User: Which surface does this 68-residue minibinder cover on its target, a capsid cement protein from Pseudoalteromonas?

Target: MKNYIQDGKSLEFTAPTGGVVSGNLYIIGSTVVIASVSAEEGERFNGRTEGVFELPKVASVSAGEGDAAKWLTSSKSVSSASGSKVVGVFAVPAIATETTCTVRLVQTVVA

Starting binder: NNSARRFERLVAEFHRLIAEFENASPEELRRILARAERLLQEPGAGPENEALREDIRVLMAAIRRRLQ

Here is the predicted structure of the unmutated complex.
């Protein structure tokens, strides 16, 4: 296949204002990214665009398996109830008192 | 400092609104919306506060859709 390059499961990005920390979630353009390494603002870094990750969760909400995982930028945390961007789905249920959750990343772009 | 403590209190109130929203009746949704409208005016300047305002606006839009 002449136009194939790669699977796109890990891509290279430019670190945004403030840099990135390994393991944290970033939204770069329309792409949801888990940083594979730490990098300073302006540096190139590799990030995961798919996979299952443990992420911070707002403790006030619960979720069922398969519920939409939405990002709250102000809290740097996942919510099942409200958030500006869907970053994936809950891979297992989460109870309200938990402060972390398990999310399968799902890339969403509205054209 | 007082700004950071204030921001943390506003985030905590916002999280309470999210929790109440999850299973709210129409009457509860109207009260949550009023509280969100008041909360929206509290954050100060800067990117953290603007992110909080945006997250509050998203909740308010979700409440209004459910009340239709």
């Amino acid at each position: 296949m002449k136009n194939y390059i790669q699977d796109g499961k890990s891509l290279e990005f430019t670190a945004p204002t403030g840099g990135v920390v390994s393991g944290n979630l970033y939204i770069i353009g329309s792409t949801v990214v888990i940083a594979s390494v730490s990098a300073e603002e302006g540096e190139r870094f590799n990030g995961r665009t798919e996979g299952v990750f443990e992420l911070p969760k707002v403790a006030s909400v619960s979720a069922g398996e398969g519920d939409a995982a939405k990002w709250l930028t102000s809290s740097k945390s996942v919510s099942s109830a409200s958030g500006s961007k869907v970053v994936g789905v809950f891979a297992v249920p989460a109870i309200a008192t938990e402060t972390t959750c398990t999310v399968r990343l799902v890339q969403t772009v509205v054209a | 400092n007082n700004s950071a403590r204030r921001f943390e209190r506003l985030v905590a109130e916002f999280h309470r609104l999210i929790a109440e929203f999850e299973n709210a009746s129409p009457e509860e949704l109207r009260r949550i919306l009023a509280r969100a409208e008041r909360l929206l005016q509290e954050p100060g300047a800067g990117p953290e506060n603007e992110a909080l305002r945006e997250d509050i606006r998203v909740l308010m839009a979700a409440i209004r859709r459910r009340l239709q």

Reply: It covers a serine-rich patch, mostly loops, spanning target residues 58 to 62 and 71 to 84. Binder helices 1 and 3 lie against it. All structures and outcomes here are model predictions, untested by experiment.

User: The first design changes binder asparagine 1 to serine and alanine 62 to aspartate. Neither old residue steadily touches the target. Is this a gain in affinity?

Reply: Yes, predicted affinity improves, so this becomes the reference, the best design so far, on which further edits build. Binder Asp62 hydrogen-bonds to target Ser82, while Ser1 makes no lasting contact. The bond may help, but the edits are not separated.

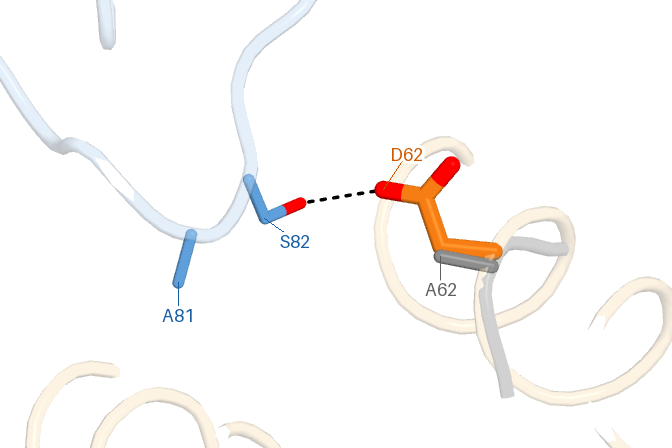
Alanine 62 to aspartate beside target Ala81 and Ser82, with the old side chain gray, the new one orange and target residues blue. Here and below, any dashes link polar atoms that lie close in one sampled model; the text counts only contacts that most of the models share.

User: Rate alanine 19 to leucine with alanine 51 to serine. Binder Ala19 rests on target Ser60, and Ala51 on target Thr73 and Ser74.

Reply: Negative for predicted affinity, so the reference stays. Both new residues keep the same partners, leaving the loss unexplained by contacts.

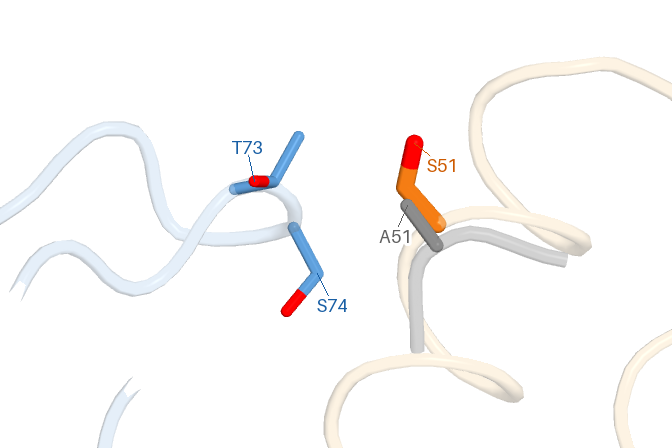
Alanine 51 to serine, with target Thr73 and Ser74.

User: Binder Glu22 lies against target Val61. Would you keep or drop glutamate 22 to glutamine?

Reply: Keep it; modelled binding improves, making this the reference. Gln22 retains Val61 and hydrogen-bonds to target Ser80 and the backbone of target Ser62. Unlike glutamate, its neutral amide can donate as well as accept hydrogen bonds, which probably suits this uncharged patch.

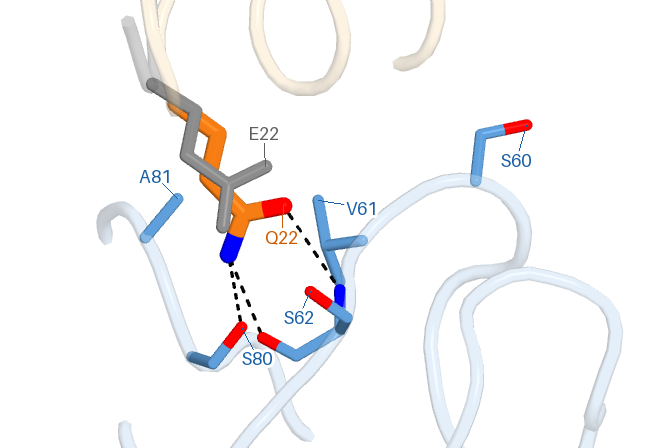
Glutamate 22 to glutamine, with target Val61, Ser62 and Ser80.

User: Are phenylalanine 7 to valine, alanine 19 to phenylalanine and phenylalanine 21 to tyrosine tolerated together? The old residues graze target Ser74, meet Ser60 and meet Ala81, respectively.

Reply: No, much predicted affinity is lost. Val7 loses touch, while Phe19 and Tyr21 keep their partners. Binder His15 gains a backbone hydrogen bond with target Ser60, but binder Ile18 leaves target Leu72. A bulky ring at 19 may shift helix 1, though any of the edits could be responsible.

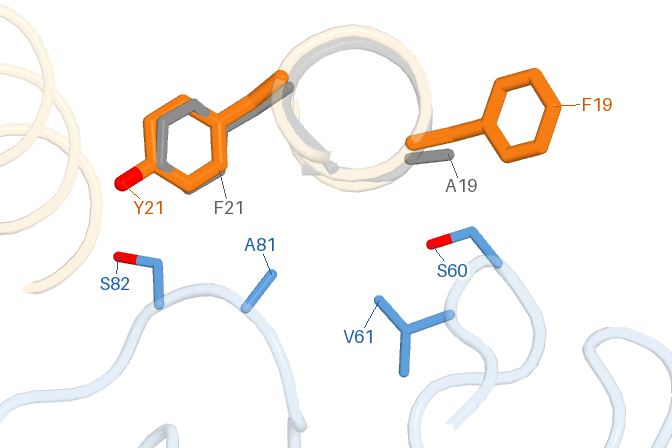
Phenylalanine 21 to tyrosine and alanine 19 to phenylalanine, with target Ser60 and Ala81.

User: Binder Leu52 sits against target Ser74. Does leucine 52 to lysine raise affinity?

Reply: No, it sharply reduces predicted affinity. Lys52 only brushes Ser74. Leucine's branched, nonpolar shape probably fills this spot in a way that a flexible, charged chain cannot.

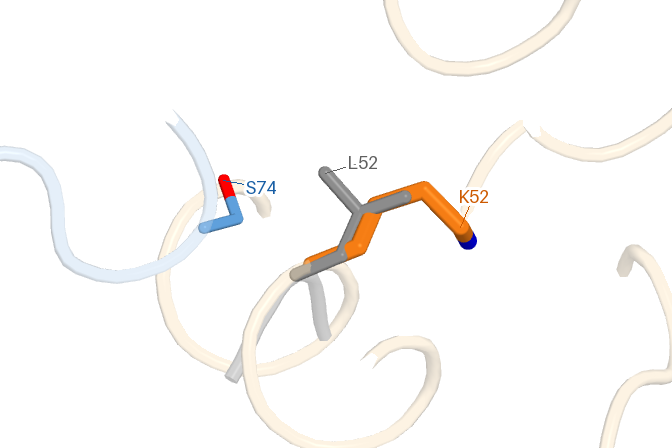
Leucine 52 to lysine, with target Ser74.

User: How do you rate alanine 51 to aspartate with valine 58 to threonine? Binder Ala51 contacts target Thr73 and Ser74, and binder Val58 contacts target Gly83 and Ser84.

Reply: Null, most likely; predicted binding hardly moves and the reference stands. Both positions keep their partners, although binder Ile18 loses target Leu72. These small, mostly polar neighbors seem to accept polar side chains.

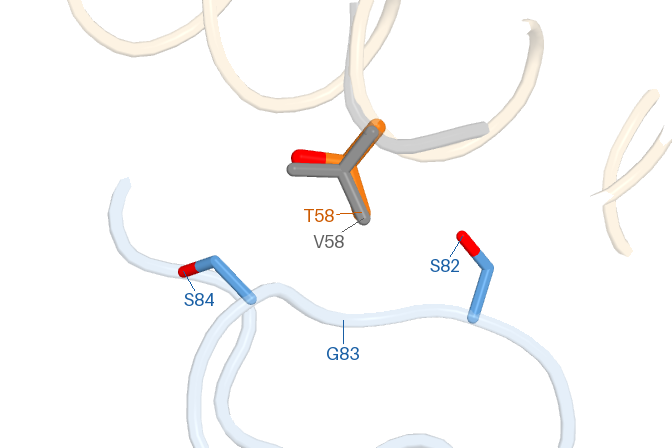
Valine 58 to threonine, with target Gly83 and Ser84.

User: Keep or drop phenylalanine 7 to glycine, isoleucine 18 to serine and leucine 52 to valine? Binder Phe7 skims target Ser74, Ile18 presses on Leu72, and Leu52 on Ser74.

Reply: Drop them; modelled binding suffers badly. Gly7 has no stable contact, and Ser18 trades Leu72 for faint contact with target Ser79, Ala81 and Ser82. Val52 still reaches Ser74. All three side chains shrink, so lost nonpolar packing is a plausible cause, and glycine may also weaken the helix.

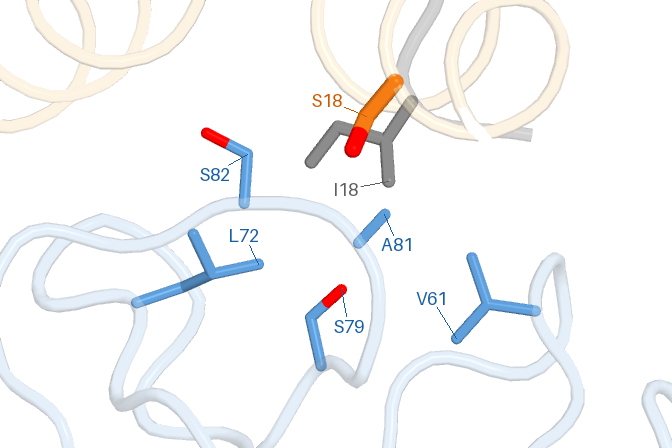
Isoleucine 18 to serine, with target Leu72, Ser79, Ala81 and Ser82.

User: Is alanine 51 to aspartate tolerated alone, where the alanine meets target Thr73 and Ser74?

Reply: Yes, with predicted affinity about unchanged, so the reference keeps alanine. Asp51 touches the same pair, and binder His15 picks up a backbone hydrogen bond with target Ser60. The carboxylate finds no hydrogen-bond partner on the target, perhaps explaining why it adds nothing.

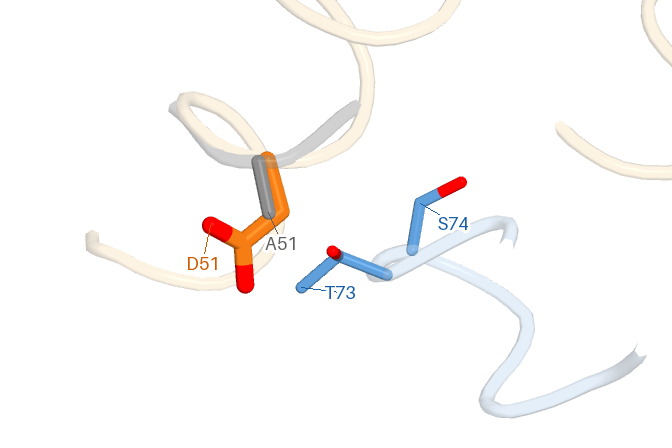
Alanine 51 to aspartate, with target Thr73 and Ser74.

User: Is valine 58 to threonine a gain by itself? This binder valine lies over target Gly83 and Ser84.

Reply: No, computed affinity is essentially unchanged, and valine stays. Threonine has nearly the same shape and covers the same residues, suggesting that fit matters more here than polarity.

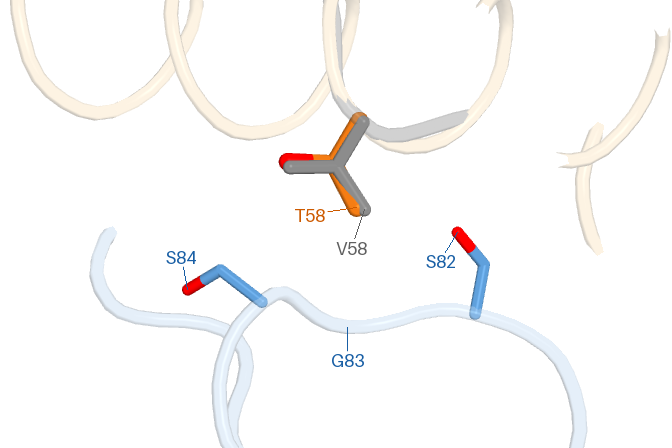
Valine 58 to threonine, with target Ser82, Gly83 and Ser84.

User: Rate isoleucine 18 to tryptophan, leucine 52 to serine and aspartate 62 to asparagine. The old residues engage target Leu72, Ser74 and, by hydrogen bond, Ser82, respectively.

Reply: Strongly negative in the prediction, and rejected. The binder has no reliable placement, so new contacts cannot be read. Tryptophan may be too large for position 18, and serine too small for 52.

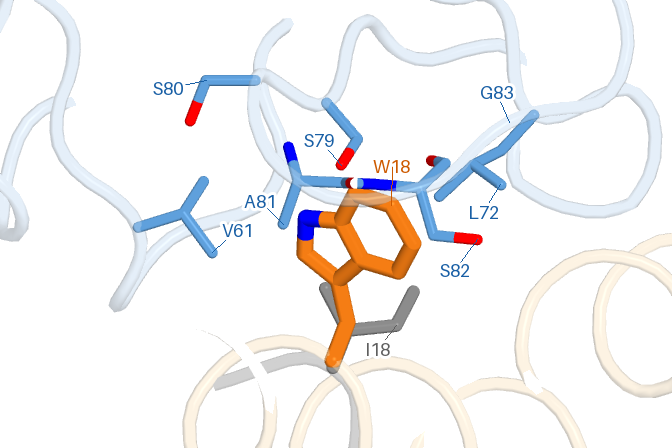
Isoleucine 18 to tryptophan, overlaid on the reference pose, with target Val61, Leu72 and Ser79 to Gly83.

User: Would you keep phenylalanine 14 to leucine, alanine 51 to aspartate and methionine 60 to isoleucine? Binder Phe14 contacts target Leu72, Ala51 contacts Thr73 and Ser74, and Met60 has no steady partner.

Reply: Keep them; predicted binding improves, and this is the new reference. Leu14 just grazes target Ser74, Asp51 keeps its neighbors, and Ile60 stays off the interface. Binder Ile18 now also meets target Ser82, and Gln22 packs against target Ser62. A smaller residue at 14 may let helix 1 settle closer. Asp51 is neutral alone, which points toward the other edits without distinguishing them.

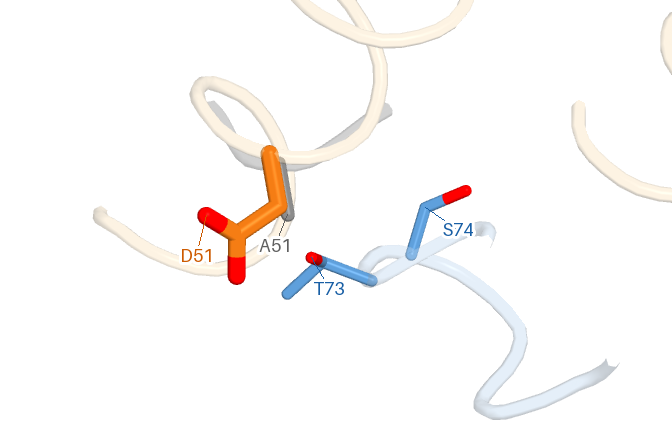
Alanine 51 to aspartate, with target Thr73 and Ser74.

User: Binder Asp62 hydrogen-bonds to target Ser82. Is aspartate 62 to serine tolerated?

Reply: Yes, expected affinity holds about level, and the reference stays. The shorter serine makes no steady target contact, so that bond appears dispensable here.

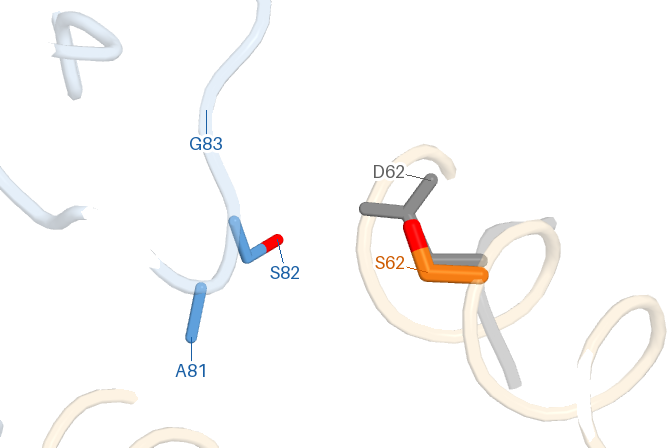
Aspartate 62 to serine, with target Ala81, Ser82 and Gly83.

User: Do alanine 19 to leucine, phenylalanine 21 to glutamate and glutamate 54 to leucine raise affinity? Binder Ala19 meets target Ser60, Phe21 covers Ala81, and Glu54 brushes Ser84.

Reply: No, predicted affinity falls steeply. Leu19 keeps Ser60 and Leu54 settles on Ser84, but Glu21 scarcely reaches Ala81. Binder Gln22 loses its packing with target Ser62 and its hydrogen bonds to Ser62 and Ser80. Extra bulk at 19 or charge replacing the ring at 21 could dislodge this end of helix 1.

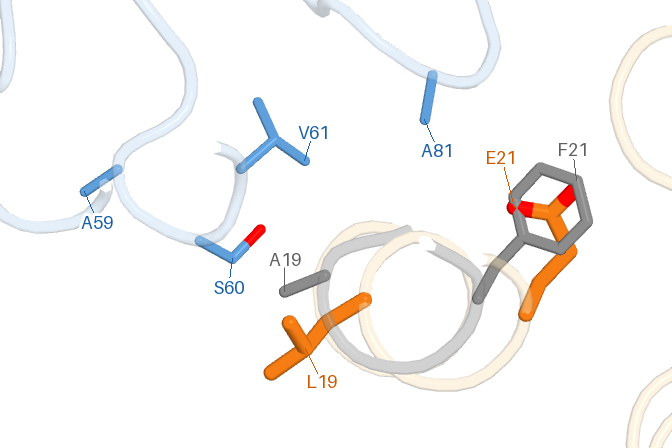
Alanine 19 to leucine and phenylalanine 21 to glutamate, with target Ser60 and Ala81.

User: Rate aspartate 55 to tryptophan. Binder Asp55 touches target Leu72 and hydrogen-bonds to the backbone of Thr73 and Ser74, and to the Ser74 side chain.

Reply: Heavily negative for modelled binding, with no dependable docked arrangement. A compact carboxylate can accept several hydrogen bonds from this loop. Tryptophan cannot replace them and probably crowds the site.

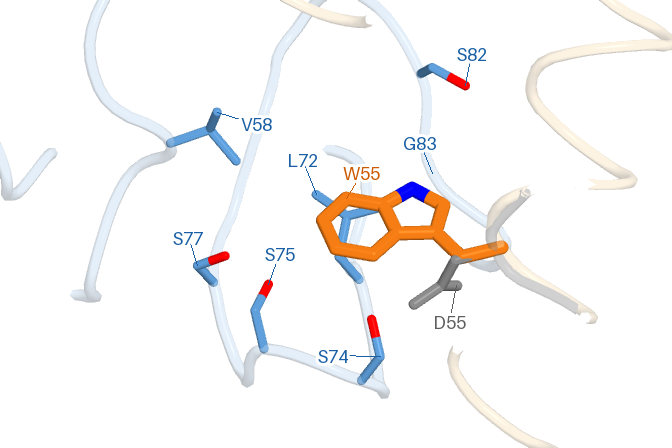
Aspartate 55 to tryptophan, overlaid on the reference pose, with target Leu72, Ser74 and Ser75.

User: Keep or drop isoleucine 18 to glutamine with leucine 52 to serine? Binder Ile18 contacts target Leu72 and Ser82, and Leu52 contacts Ser74.

Reply: Drop them; predicted binding is far weaker. Gln18 keeps both partners, adds target Ala81, and hydrogen-bonds to Ser79 and the Ser82 backbone. However, Ser52 hardly reaches Ser74, and binder Gln22 loses packing against target Ser62 and Ala81. The added bonds apparently cannot offset lost nonpolar packing, though position 52 alone might explain the fall.

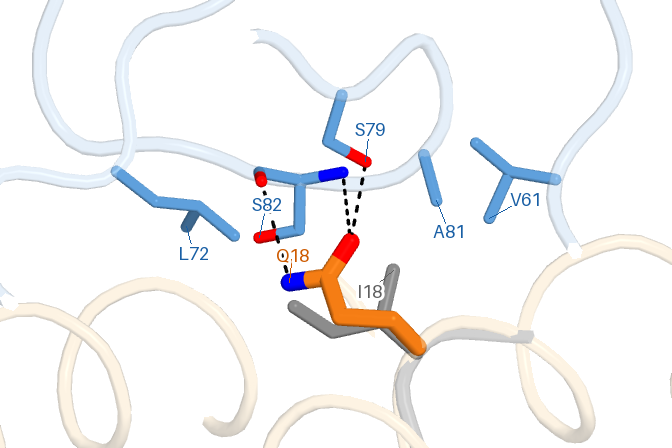
Isoleucine 18 to glutamine, with target Leu72, Ser79, Ala81 and Ser82.

User: Binder Phe7 lightly touches target Ser74. Is phenylalanine 7 to tyrosine tolerated?

Reply: Yes, with little change in computed affinity, so phenylalanine stays. Tyr7 lies against Ser74 and hydrogen-bonds to its backbone, while binder Gln22 loses packing with target Ser62. The changes may cancel, or the new bond may merely replace one to water.

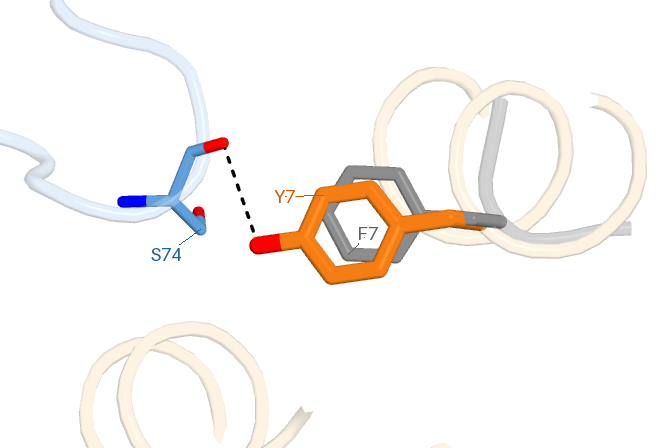
Phenylalanine 7 to tyrosine, with target Ser74.

User: Is aspartate 62 to alanine a gain, given that this binder aspartate hydrogen-bonds to target Ser82?

Reply: No, predicted affinity is about the same, and the reference stands. Ala62 has no lasting contact; binder Phe7 moves against target Ser74, and Gln22 loses packing with target Ser62. As with serine, losing the bond costs little, which cautions against crediting it for the first design's gain.

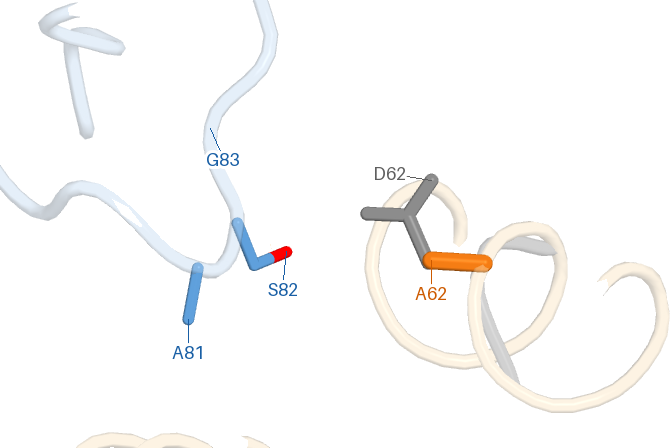
Aspartate 62 to alanine, with target Ala81, Ser82 and Gly83.

User: Which design is best overall?

Reply: The one carrying Ser1, Leu14, Gln22, Asp51, Ile60 and Asp62. It is predicted to bind far better than the start, with a confidently modelled interface.

Final binder: SNSARRFERLVAELHRLIAEFQNASPEELRRILARAERLLQEPGAGPENEDLREDIRVLIADIRRRLQ

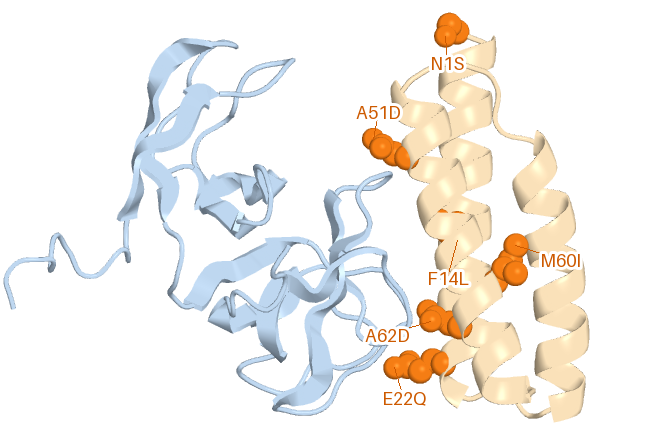
The final complex, with the target pale blue, the binder pale orange and side chains differing from the start as orange spheres.

User: What does this target want from a binder?

Reply: The predictions favor compact polar groups that hydrogen-bond to its loops, supported by nonpolar packing. The clearest evidence supports binder Asp55 at target Thr73 and Ser74, Leu52 against Ser74, and Gln22 at target Ser62 and Ser80.

Evidence from combined edits favors binder Ile18 on target Leu72, a small Ala19 at Ser60, and Phe21 over Ala81. Binder His15 contacts target Val58 and hydrogen-bonds to Ser75, but is never varied. There is more freedom at binder positions 7 (phenylalanine or tyrosine), 51 (alanine or aspartate), 58 (valine or threonine) and 62 (aspartate, serine or alanine).

The predictions argue against tryptophan at 55, lysine at 52 and, less certainly, shrinking 52, replacing Ile18, enlarging 19 or putting charge at 21. On this serine-rich surface, an extra hydrogen bond alone does not ensure better predicted binding.